# Editing a Nanobody against a Thioredoxin Family Protein

A histidine stands out at this site: it is a polar, aromatic residue on a helix face otherwise made largely of aliphatic side chains. The helix belongs to a thioredoxin family protein from Actinomycetes, and the sequence shown may be one domain of it. Everything reported here, structures and outcomes alike, is computed; no assay has tested any of it.

Target sequence: MTATVQFDVFTSAFCGACTRTRAVLARAAEYIPGSTVVEHPIETEPDLAESLGIASTPTVIVRDSTGAEALRLTGVPNVHHVLAAGVRVLEQAPPHVPSP

The histidine is His80. Val79, Leu83, Ala84, Val87, Leu90 and Glu91 lie on the same stretch of the target. Arg27 and Tyr31 come from another helix, and Thr2, Ala3, Ile32, Pro33 and Gly34 from loops.

The binder is a nanobody, numbered sequentially along the chain shown.

Starting nanobody: QVQLVQSGGGLVQAGGSLRLSCAASVRLDSFVLMGWYRQAPGKQRELVADIYGPDFIYYADSGKGRFTISRDNAKNTVYLQMNRLKPEDTAVYYCHAFYRGRGYSGAWGQGTQVTVSS

Co-folded model of the target and the binder:
């Protein structure tokens, strides 16, 4: 079972910061094989955004292979911040040998 | 099991230069990232510089403009060139790599002491 990381980006329409964040995530994802980026426009997913407490856009939730939120980035991150977050999540994947 | 073997380091006067080397037991294109951390006495380990994939380089502010990270794929080696060294650069320097095999794993070099005298 291969550990994975997912970047859920919450966005809004006509948002320059969201445009920059999409570009940052796309670039970072090129460096982490198996990472995924999923966009959630708050206009079309308001209940999800509310349930997660999304107070501003862009917001990026970094999820581990179980789907759990490991950390949250508000505002426009730089490429290294995204890369470091992704690596941190992948390093925390199961550390022990599974029993058969 | 990936091994990272460090060389270089030592004692140098302020203003001097050192080049640290980190040789990997596998090809460098196996790595998501390689980089350098340092830990001074009584301080937490801190990032110095990273390379992600073939070409994304990040420098922490402490060494930006003075330190250069590079790689030699033929020798499976990553380097940290440290110029204009200051006493506050005194630390144990660790090479770090994060790589993908069946899953993701990290590896650390053994550490090398850098001491900068005034």
């Amino acid at each position: 079972m291969t550990a994975t990381v997912q970047f859920d980006v919450f966005t809004s329409a006509f948002c320059g910061a969201c445009t920059r964040t999409r570009a940052v995530l796309a670039r970072a994802a090129e460096y982490i094989p198996g990472s995924t980026v999923v966009e959630h426009p708050i206009e079309t997913e308001p209940d999800l955004a509310e349930s997660l407490g999304i107070a501003s856009t862009p917001t990026v939730i970094v999820r581990d292979s179980t789907g759990a939120e490991a950390l949250r980035l508000t505002g426009v991150p730089n490429v290294h911040h995204v890369l470091a977050a992704g690596v941190r999540v992948l390093e925390q994947a199961p550390p022990h040998v599974p029993s058969p | 099991q990936v091994q990272l073997v460090q060389s270089g380091g030592g004692l140098v006067q302020a203003g001097g230069s050192l080049r640290l080397s980190c040789a990997a037991s596998v090809r460098l294109d196996s790595f998501v990232l390689m980089g350098w951390y340092r830990q001074a006495p009584g301080k937490q380990r801190e990032l110095v510089a990273d390379i992600y994939g073939p070409d994304f380089i990040y420098y922490a502010d402490s060494g930006k403009g003075r330190f250069t990270i590079s790689r030699d794929n033929a020798k499976n080696t990553v380097y940290l060139q440290m110029n204009r060294l200051k006493p506050e650069d005194t630390a144990v320097y660790y090479c770090h790599a994060f790589y993908r095999g069946r899953g993701y794993s990290g590896a650390w070099g053994q550490g090398t002491q850098v001491t900068v005298s005034s």

In the starting model, the second binding loop sets Tyr52, Phe56 and Tyr58 against target His80, while Asp55 hydrogen-bonds to target Tyr31. Leu33, in the first loop, meets target Val87. In the third loop, Phe98 covers Val87, Leu90 and Glu91, His96 hydrogen-bonds to Glu91, and Arg100 and Tyr104 reach Pro33. Each candidate below is compared with the parent, the best design so far.

## 1. Aspartate 55 to serine

The edit is in the binder's second loop, where Asp55 hydrogen-bonds to target Tyr31. With serine here, the candidate is likely a much poorer binder than the parent, by prediction, and the parent stays. The model finds no reliable placement for the variant, so its new contacts cannot be read. Serine is shorter and uncharged, which may leave it a weaker partner for the tyrosine.

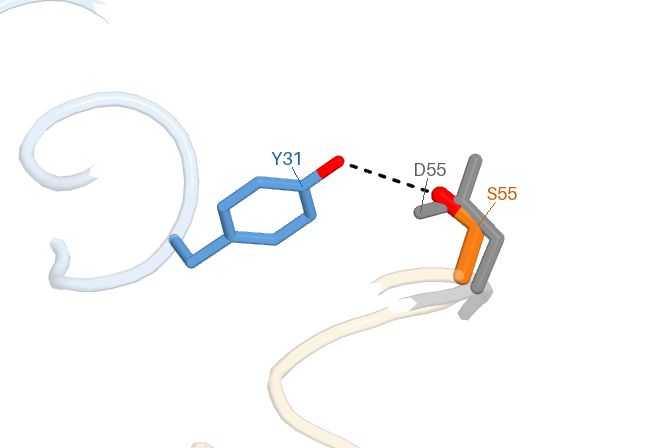
Aspartate 55 to serine in the binder, with the old side chain in gray, the new one in orange and target Tyr31 in blue. The close-ups each come from a single predicted structure, whose polar contacts are dashed; only those that persist from model to model count as bonds in the text.

## 2. Tyrosine 52 to leucine

Tyr52, also in the second loop, packs against Tyr31, His80 and Leu83 of the target and hydrogen-bonds to His80. Tyrosine 52 to leucine — predicted call: far worse. The parent is kept. Again the modelled complex is too uncertain to give contacts. Leucine is still greasy but has neither an aromatic ring nor a hydroxyl group, a plausible reason for the loss beside a histidine.

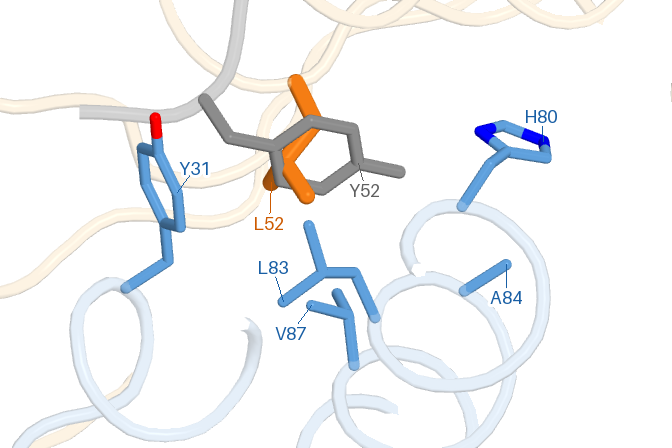
Tyrosine 52 to leucine in the binder, near target residues Tyr31, His80, Leu83, Ala84 and Val87.

## 3. Tyrosine 58 to serine

Tyr58 sits at the far end of the second loop and packs on target His80. The serine 58 variant is predicted to bind the target much worse, and the parent does not change. No trustworthy arrangement emerges for the new side chain. Serine is small and has no ring, so it probably offers His80 little surface to pack against.

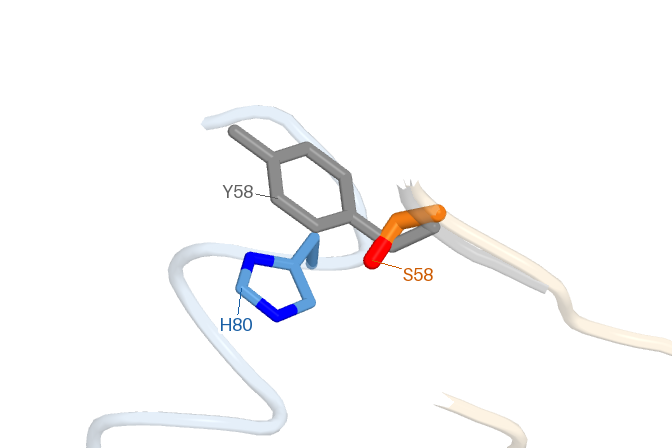
Tyrosine 58 to serine in the binder, laid onto the earlier design's pose, with target His80.

## 4. Valine 32 to threonine

Val32, in the first loop, makes only light contact with target Tyr31, Pro33 and Val87. On inspection of valine 32 to threonine, the predicted call is that it strongly reduces binding; the parent carries on unedited. The prediction does not settle on a dependable complex. Threonine is close to valine in size but more polar, which may suit these largely greasy surroundings poorly. Such light contacts do not by themselves explain so large a drop.

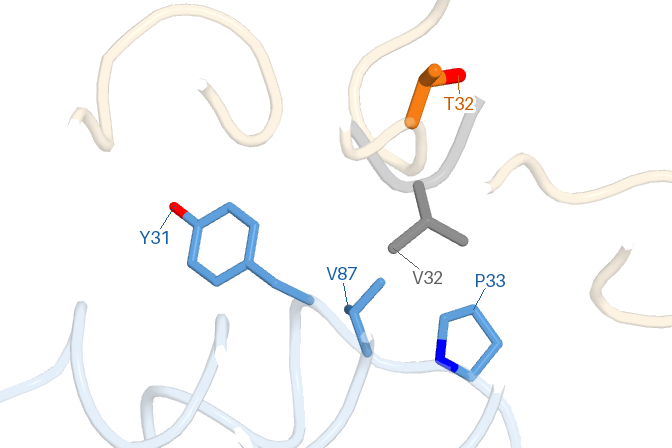
Valine 32 to threonine in the binder, with target residues Tyr31, Pro33 and Val87.

## 5. Phenylalanine 56 to tryptophan

Phe56 lies in the second loop against Tyr31, Val79, His80 and Leu83 of the target. Carrying tryptophan 56, the complex with the target appears far less stable than the parent's in the prediction, and the edit is dropped. Where the larger side chain would rest remains unclear. Tryptophan is aromatic and greasy too, so its extra bulk is the likelier difficulty.

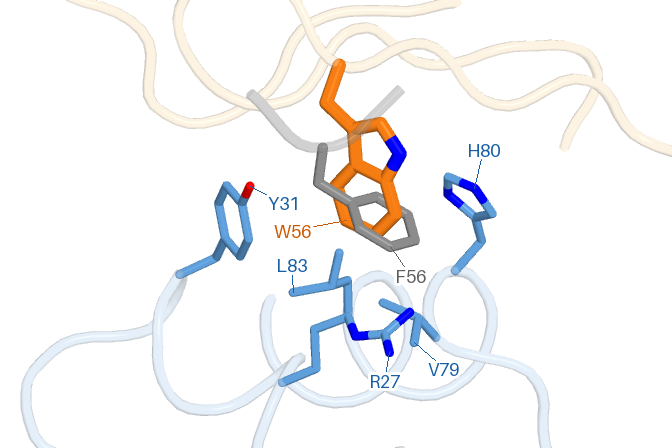
Phenylalanine 56 to tryptophan in the binder, with target residues Arg27, Tyr31, Val79, His80 and Leu83.

## 6. Phenylalanine 56 to isoleucine

The same position is edited again, and Phe56 still covers target Tyr31, Val79, His80 and Leu83. With isoleucine in the binder, the candidate is likely a better binder than the parent, by prediction, and becomes the new parent.

Ile56 keeps its packing on Tyr31, Val79 and Leu83. Around it, binder Asp50 gains a hydrogen bond to His80, and Asp55 adds a salt bridge with target Arg27. In exchange, Tyr52 gives up its hydrogen bond to His80 and its packing on Tyr31. A smaller greasy side chain may simply fit better here, in line with the result for tryptophan.

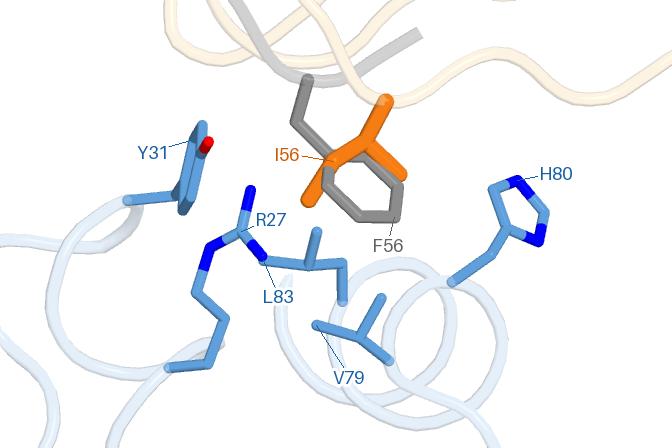
Phenylalanine 56 to isoleucine in the binder, with target residues Arg27, Tyr31, Val79, His80 and Leu83.

## 7. Leucine 33 to methionine with aspartate 50 to isoleucine

This candidate has two edits. Leu33 packs on target Val87, and Asp50 hydrogen-bonds to target His80. Leucine 33 to methionine with aspartate 50 to isoleucine — predicted call: far worse, so neither edit is retained.

Met33 still packs on Val87, but Ile50 only grazes His80. Tyr52 regains a hydrogen bond to His80, while the salt bridge between Asp55 and target Arg27 disappears. Isoleucine's side chain cannot hydrogen-bond, which may count against it beside His80, but this candidate alone cannot divide the loss between its two edits.

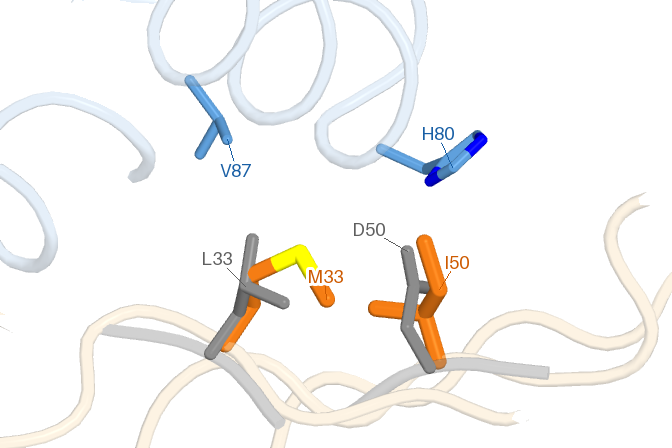
Leucine 33 to methionine and aspartate 50 to isoleucine in the binder, with target residues His80 and Val87.

## 8. Leucine 33 to isoleucine

Leu33 is edited alone here, starting from its packing on target Val87. The isoleucine 33 variant is predicted to bind the target much worse, and leucine stays in the parent. The model gives no firm position for the new side chain. Isoleucine matches leucine in size and greasiness, so the difference may lie in its shape, which branches closer to the backbone. The contacts themselves do not settle the matter.

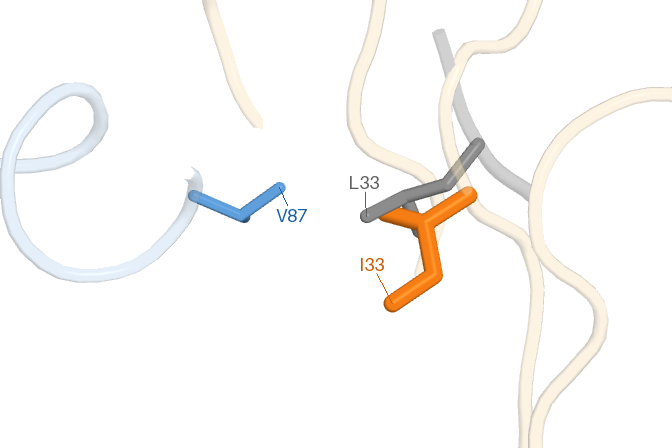
Leucine 33 to isoleucine in the binder, with target Val87.

## 9. Tyrosine 52 to methionine

In the current parent, Tyr52 packs on target His80 and Leu83. On inspection of tyrosine 52 to methionine, the predicted call is that it strongly reduces binding, and tyrosine is kept. No contacts can be assigned with confidence. Methionine is long and greasy but not aromatic. Like leucine before it, it lacks the ring that probably matters beside His80.

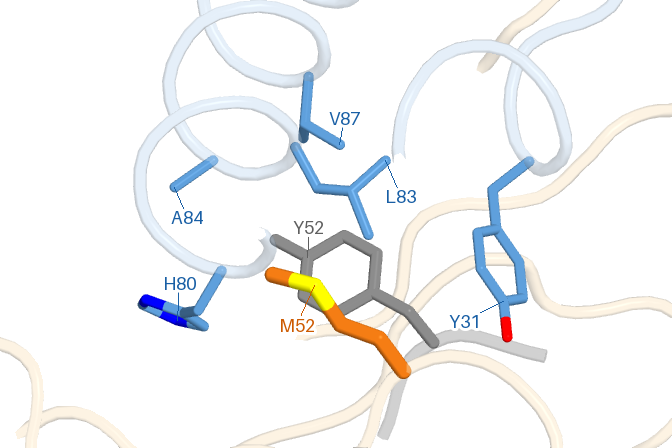
Tyrosine 52 to methionine in the binder, with target residues Tyr31, His80, Leu83, Ala84 and Val87.

## 10. Serine 105 to glutamate

Ser105, late in the third loop, has no lasting contact with the target. Carrying glutamate 105, the complex appears about as stable as the parent's in the prediction, and the parent is left as it was. Glutamate makes no lasting contact either. The added charge probably has little to act on at this position.

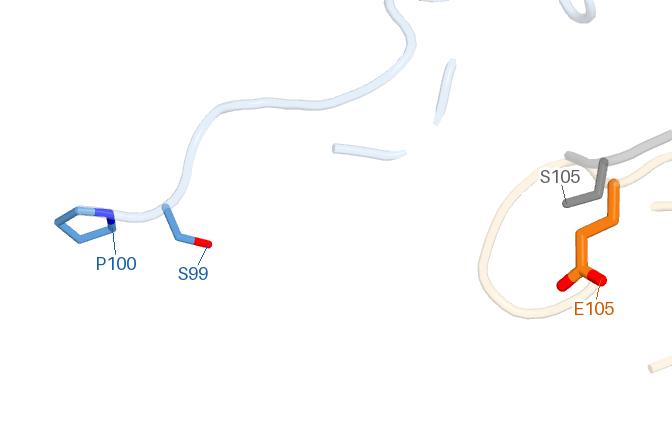
Serine 105 to glutamate in the binder, with target residues Ser99 and Pro100.

## 11. Tyrosine 104 to aspartate with serine 105 to arginine

Two neighbors in the third loop change together: Tyr104, which packs on target Leu90, and Ser105, which has no lasting contact. With both edits in the binder, the candidate is likely a much poorer binder than the parent, by prediction, and neither is taken up.

Asp104 finds no steady partner, Arg105 makes slight contact with target Pro95, and the whole binder shifts on the target. The backbone hydrogen bond from binder Arg102 to target Thr2 is lost. A small, charged aspartate is a poor substitute for a ring against leucine, though the share of each edit remains unknown.

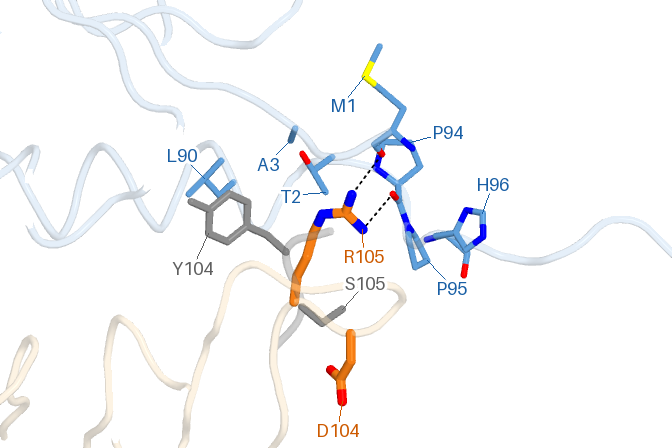
Tyrosine 104 to aspartate and serine 105 to arginine, with the old binder laid onto the new pose and target residues Met1, Thr2, Ala3, Leu90, Pro94, Pro95 and His96.

## 12. Tyrosine 52 to leucine with tyrosine 104 to leucine

Both tyrosines become leucine. Tyr52 packs on target His80 and Leu83, and Tyr104 on target Leu90. Tyrosine 52 to leucine with tyrosine 104 to leucine — predicted call: far worse, and both tyrosines remain. Neither leucine can be placed with confidence. Leucine 52 alone already gave a large predicted loss in an earlier parent, perhaps for want of the ring, so this result says little about leucine 104.

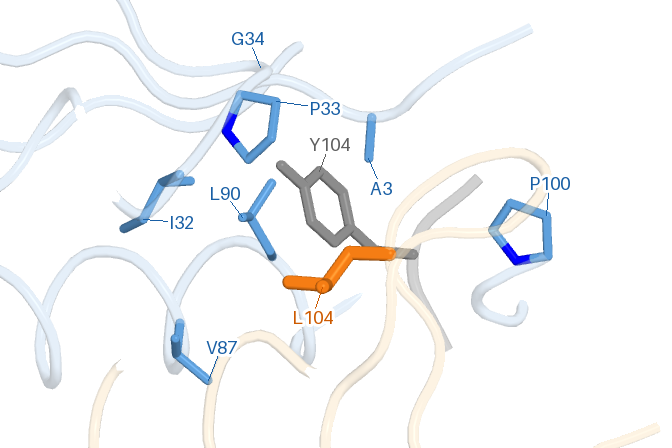
Tyrosine 104 to leucine in the binder, laid onto the earlier design's pose, with target residues Ala3, Ile32, Pro33, Gly34, Val87, Leu90 and Pro100.

## 13. Leucine 33 to methionine

Methionine returns at position 33, this time with Asp50 intact; the leucine it replaces packs on target Val87. The methionine 33 variant is predicted to bind the target better, and it becomes the new parent.

Met33 itself touches Val87 only lightly, but binder Tyr52 now packs there too. The flexible methionine may give the tyrosine room. The result also casts suspicion on isoleucine 50 in the earlier paired candidate.

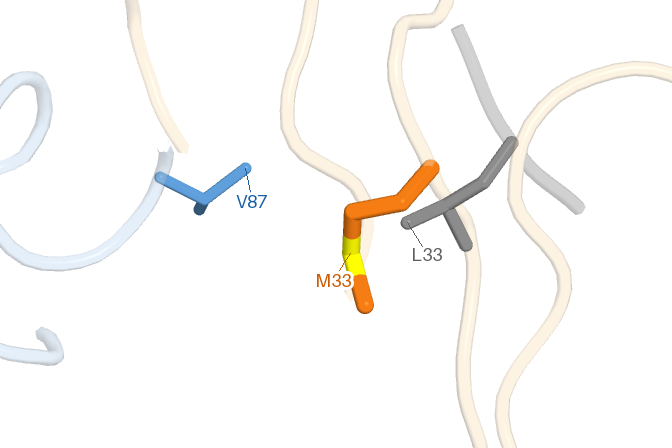
Leucine 33 to methionine in the binder, with target Val87.

## 14. Phenylalanine 98 to arginine

Phe98, in the third loop, packs on Val87, Leu90 and Glu91 of the target. On inspection of phenylalanine 98 to arginine, the predicted call is that it strongly reduces binding, and phenylalanine stays. The variant's position on the target is left unresolved. Although Glu91 could attract a positive charge, arginine is probably a poor match for the greasy Val87 and Leu90.

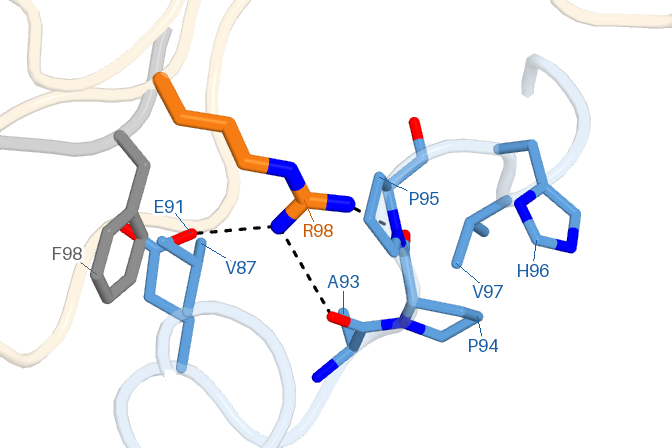
Phenylalanine 98 to arginine in the binder, with target residues Val87, Glu91, Ala93, Pro94, Pro95, His96 and Val97.

## 15. Valine 32 to isoleucine with arginine 100 to leucine

Val32 lightly touches target Tyr31, Ile32, Pro33 and Val87. Arg100 packs on target Pro33, and its side chain hydrogen-bonds to that residue's backbone. Carrying isoleucine 32 and leucine 100, the complex appears more stable than the parent's in the prediction, and both edits are carried forward.

Binder Ile32 and Leu100 now both pack on Pro33, and the arginine's hydrogen bond is gone. Tyr104 gains packing on target Thr2 and Ala3. More greasy surface around the proline may outweigh the lost bond, but the edits were not tried separately.

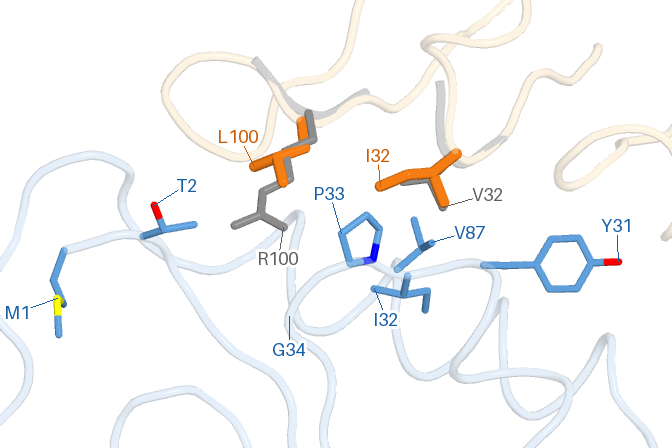
Valine 32 to isoleucine and arginine 100 to leucine in the binder, with target residues Met1, Thr2, Tyr31, Ile32, Pro33, Gly34 and Val87.

## 16. Tyrosine 58 to arginine

Tyr58 still packs on target His80 in this parent. With arginine in its place, the candidate is likely a much poorer binder than the parent, by prediction, and the edit is not kept.

Arg58 also packs on His80, and binder Pro54 gains contact with target Tyr31. However, Asp50 no longer packs on His80, and Tyr104 loses Thr2. Arginine lacks the aromatic ring, as serine did, which may matter here; the contacts alone hardly explain so large a fall.

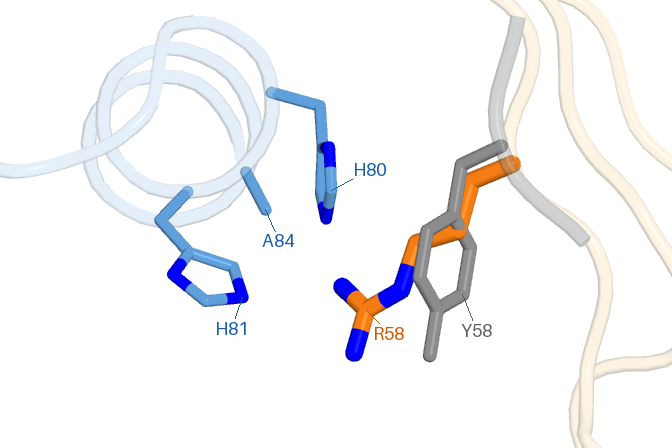
Tyrosine 58 to arginine in the binder, with target residues His80, His81 and Ala84.

## The final design

The best design overall is the parent that entered the last comparison. It carries isoleucine 32, methionine 33, isoleucine 56 and leucine 100, and is predicted to bind far better than the starting nanobody, with a confidently modelled interface.

Final nanobody: QVQLVQSGGGLVQAGGSLRLSCAASVRLDSFIMMGWYRQAPGKQRELVADIYGPDIIYYADSGKGRFTISRDNAKNTVYLQMNRLKPEDTAVYYCHAFYLGRGYSGAWGQGTQVTVSS

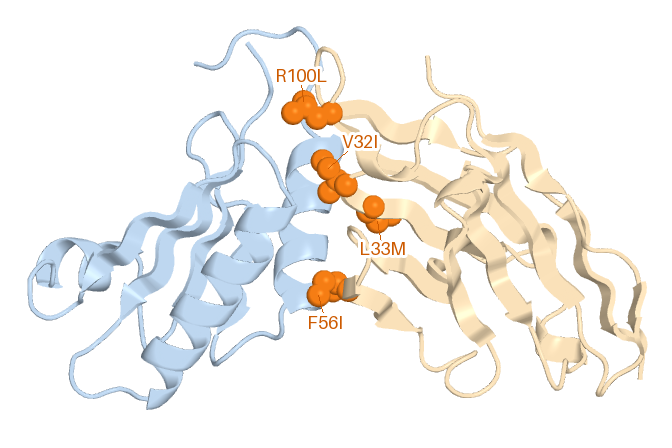
The whole final complex, with the target in pale blue, the binder in pale orange and the side chains that differ from the start as orange spheres.

## What this target wants from a binder

Around target His80, the predictions favor tyrosine at binder positions 52 and 58. Leucine and methionine fail at 52, as do serine and arginine at 58, so neither greasiness nor contact with His80 seems enough without the ring. Asp50 hydrogen-bonds to the same histidine and is probably best left alone, though its only replacement came with a second edit. Asp55 appears worth keeping for Tyr31 and Arg27, since serine fares far worse.

Between target Tyr31, Val79 and Leu83, position 56 favors a compact greasy side chain: isoleucine over phenylalanine, and phenylalanine over tryptophan. Near Val87, position 33 favors methionine over leucine and disfavors isoleucine, so shape matters as well as greasiness. Phe98 suits the patch formed by Val87 and Leu90, where arginine is predicted to do badly.

At target Pro33, the predictions favor isoleucine 32 and leucine 100 as a pair, with their separate shares unknown; threonine at 32 is disfavored. Tyr104 touches Thr2, Ala3, Pro33 and Leu90 in the final model, but its replacements were only tried alongside other edits, so its importance is likely rather than shown. His96, which hydrogen-bonds to Glu91, was never varied. Position 105 tolerates glutamate without gain, which makes it a less promising place to seek improvement than the residues facing the helix.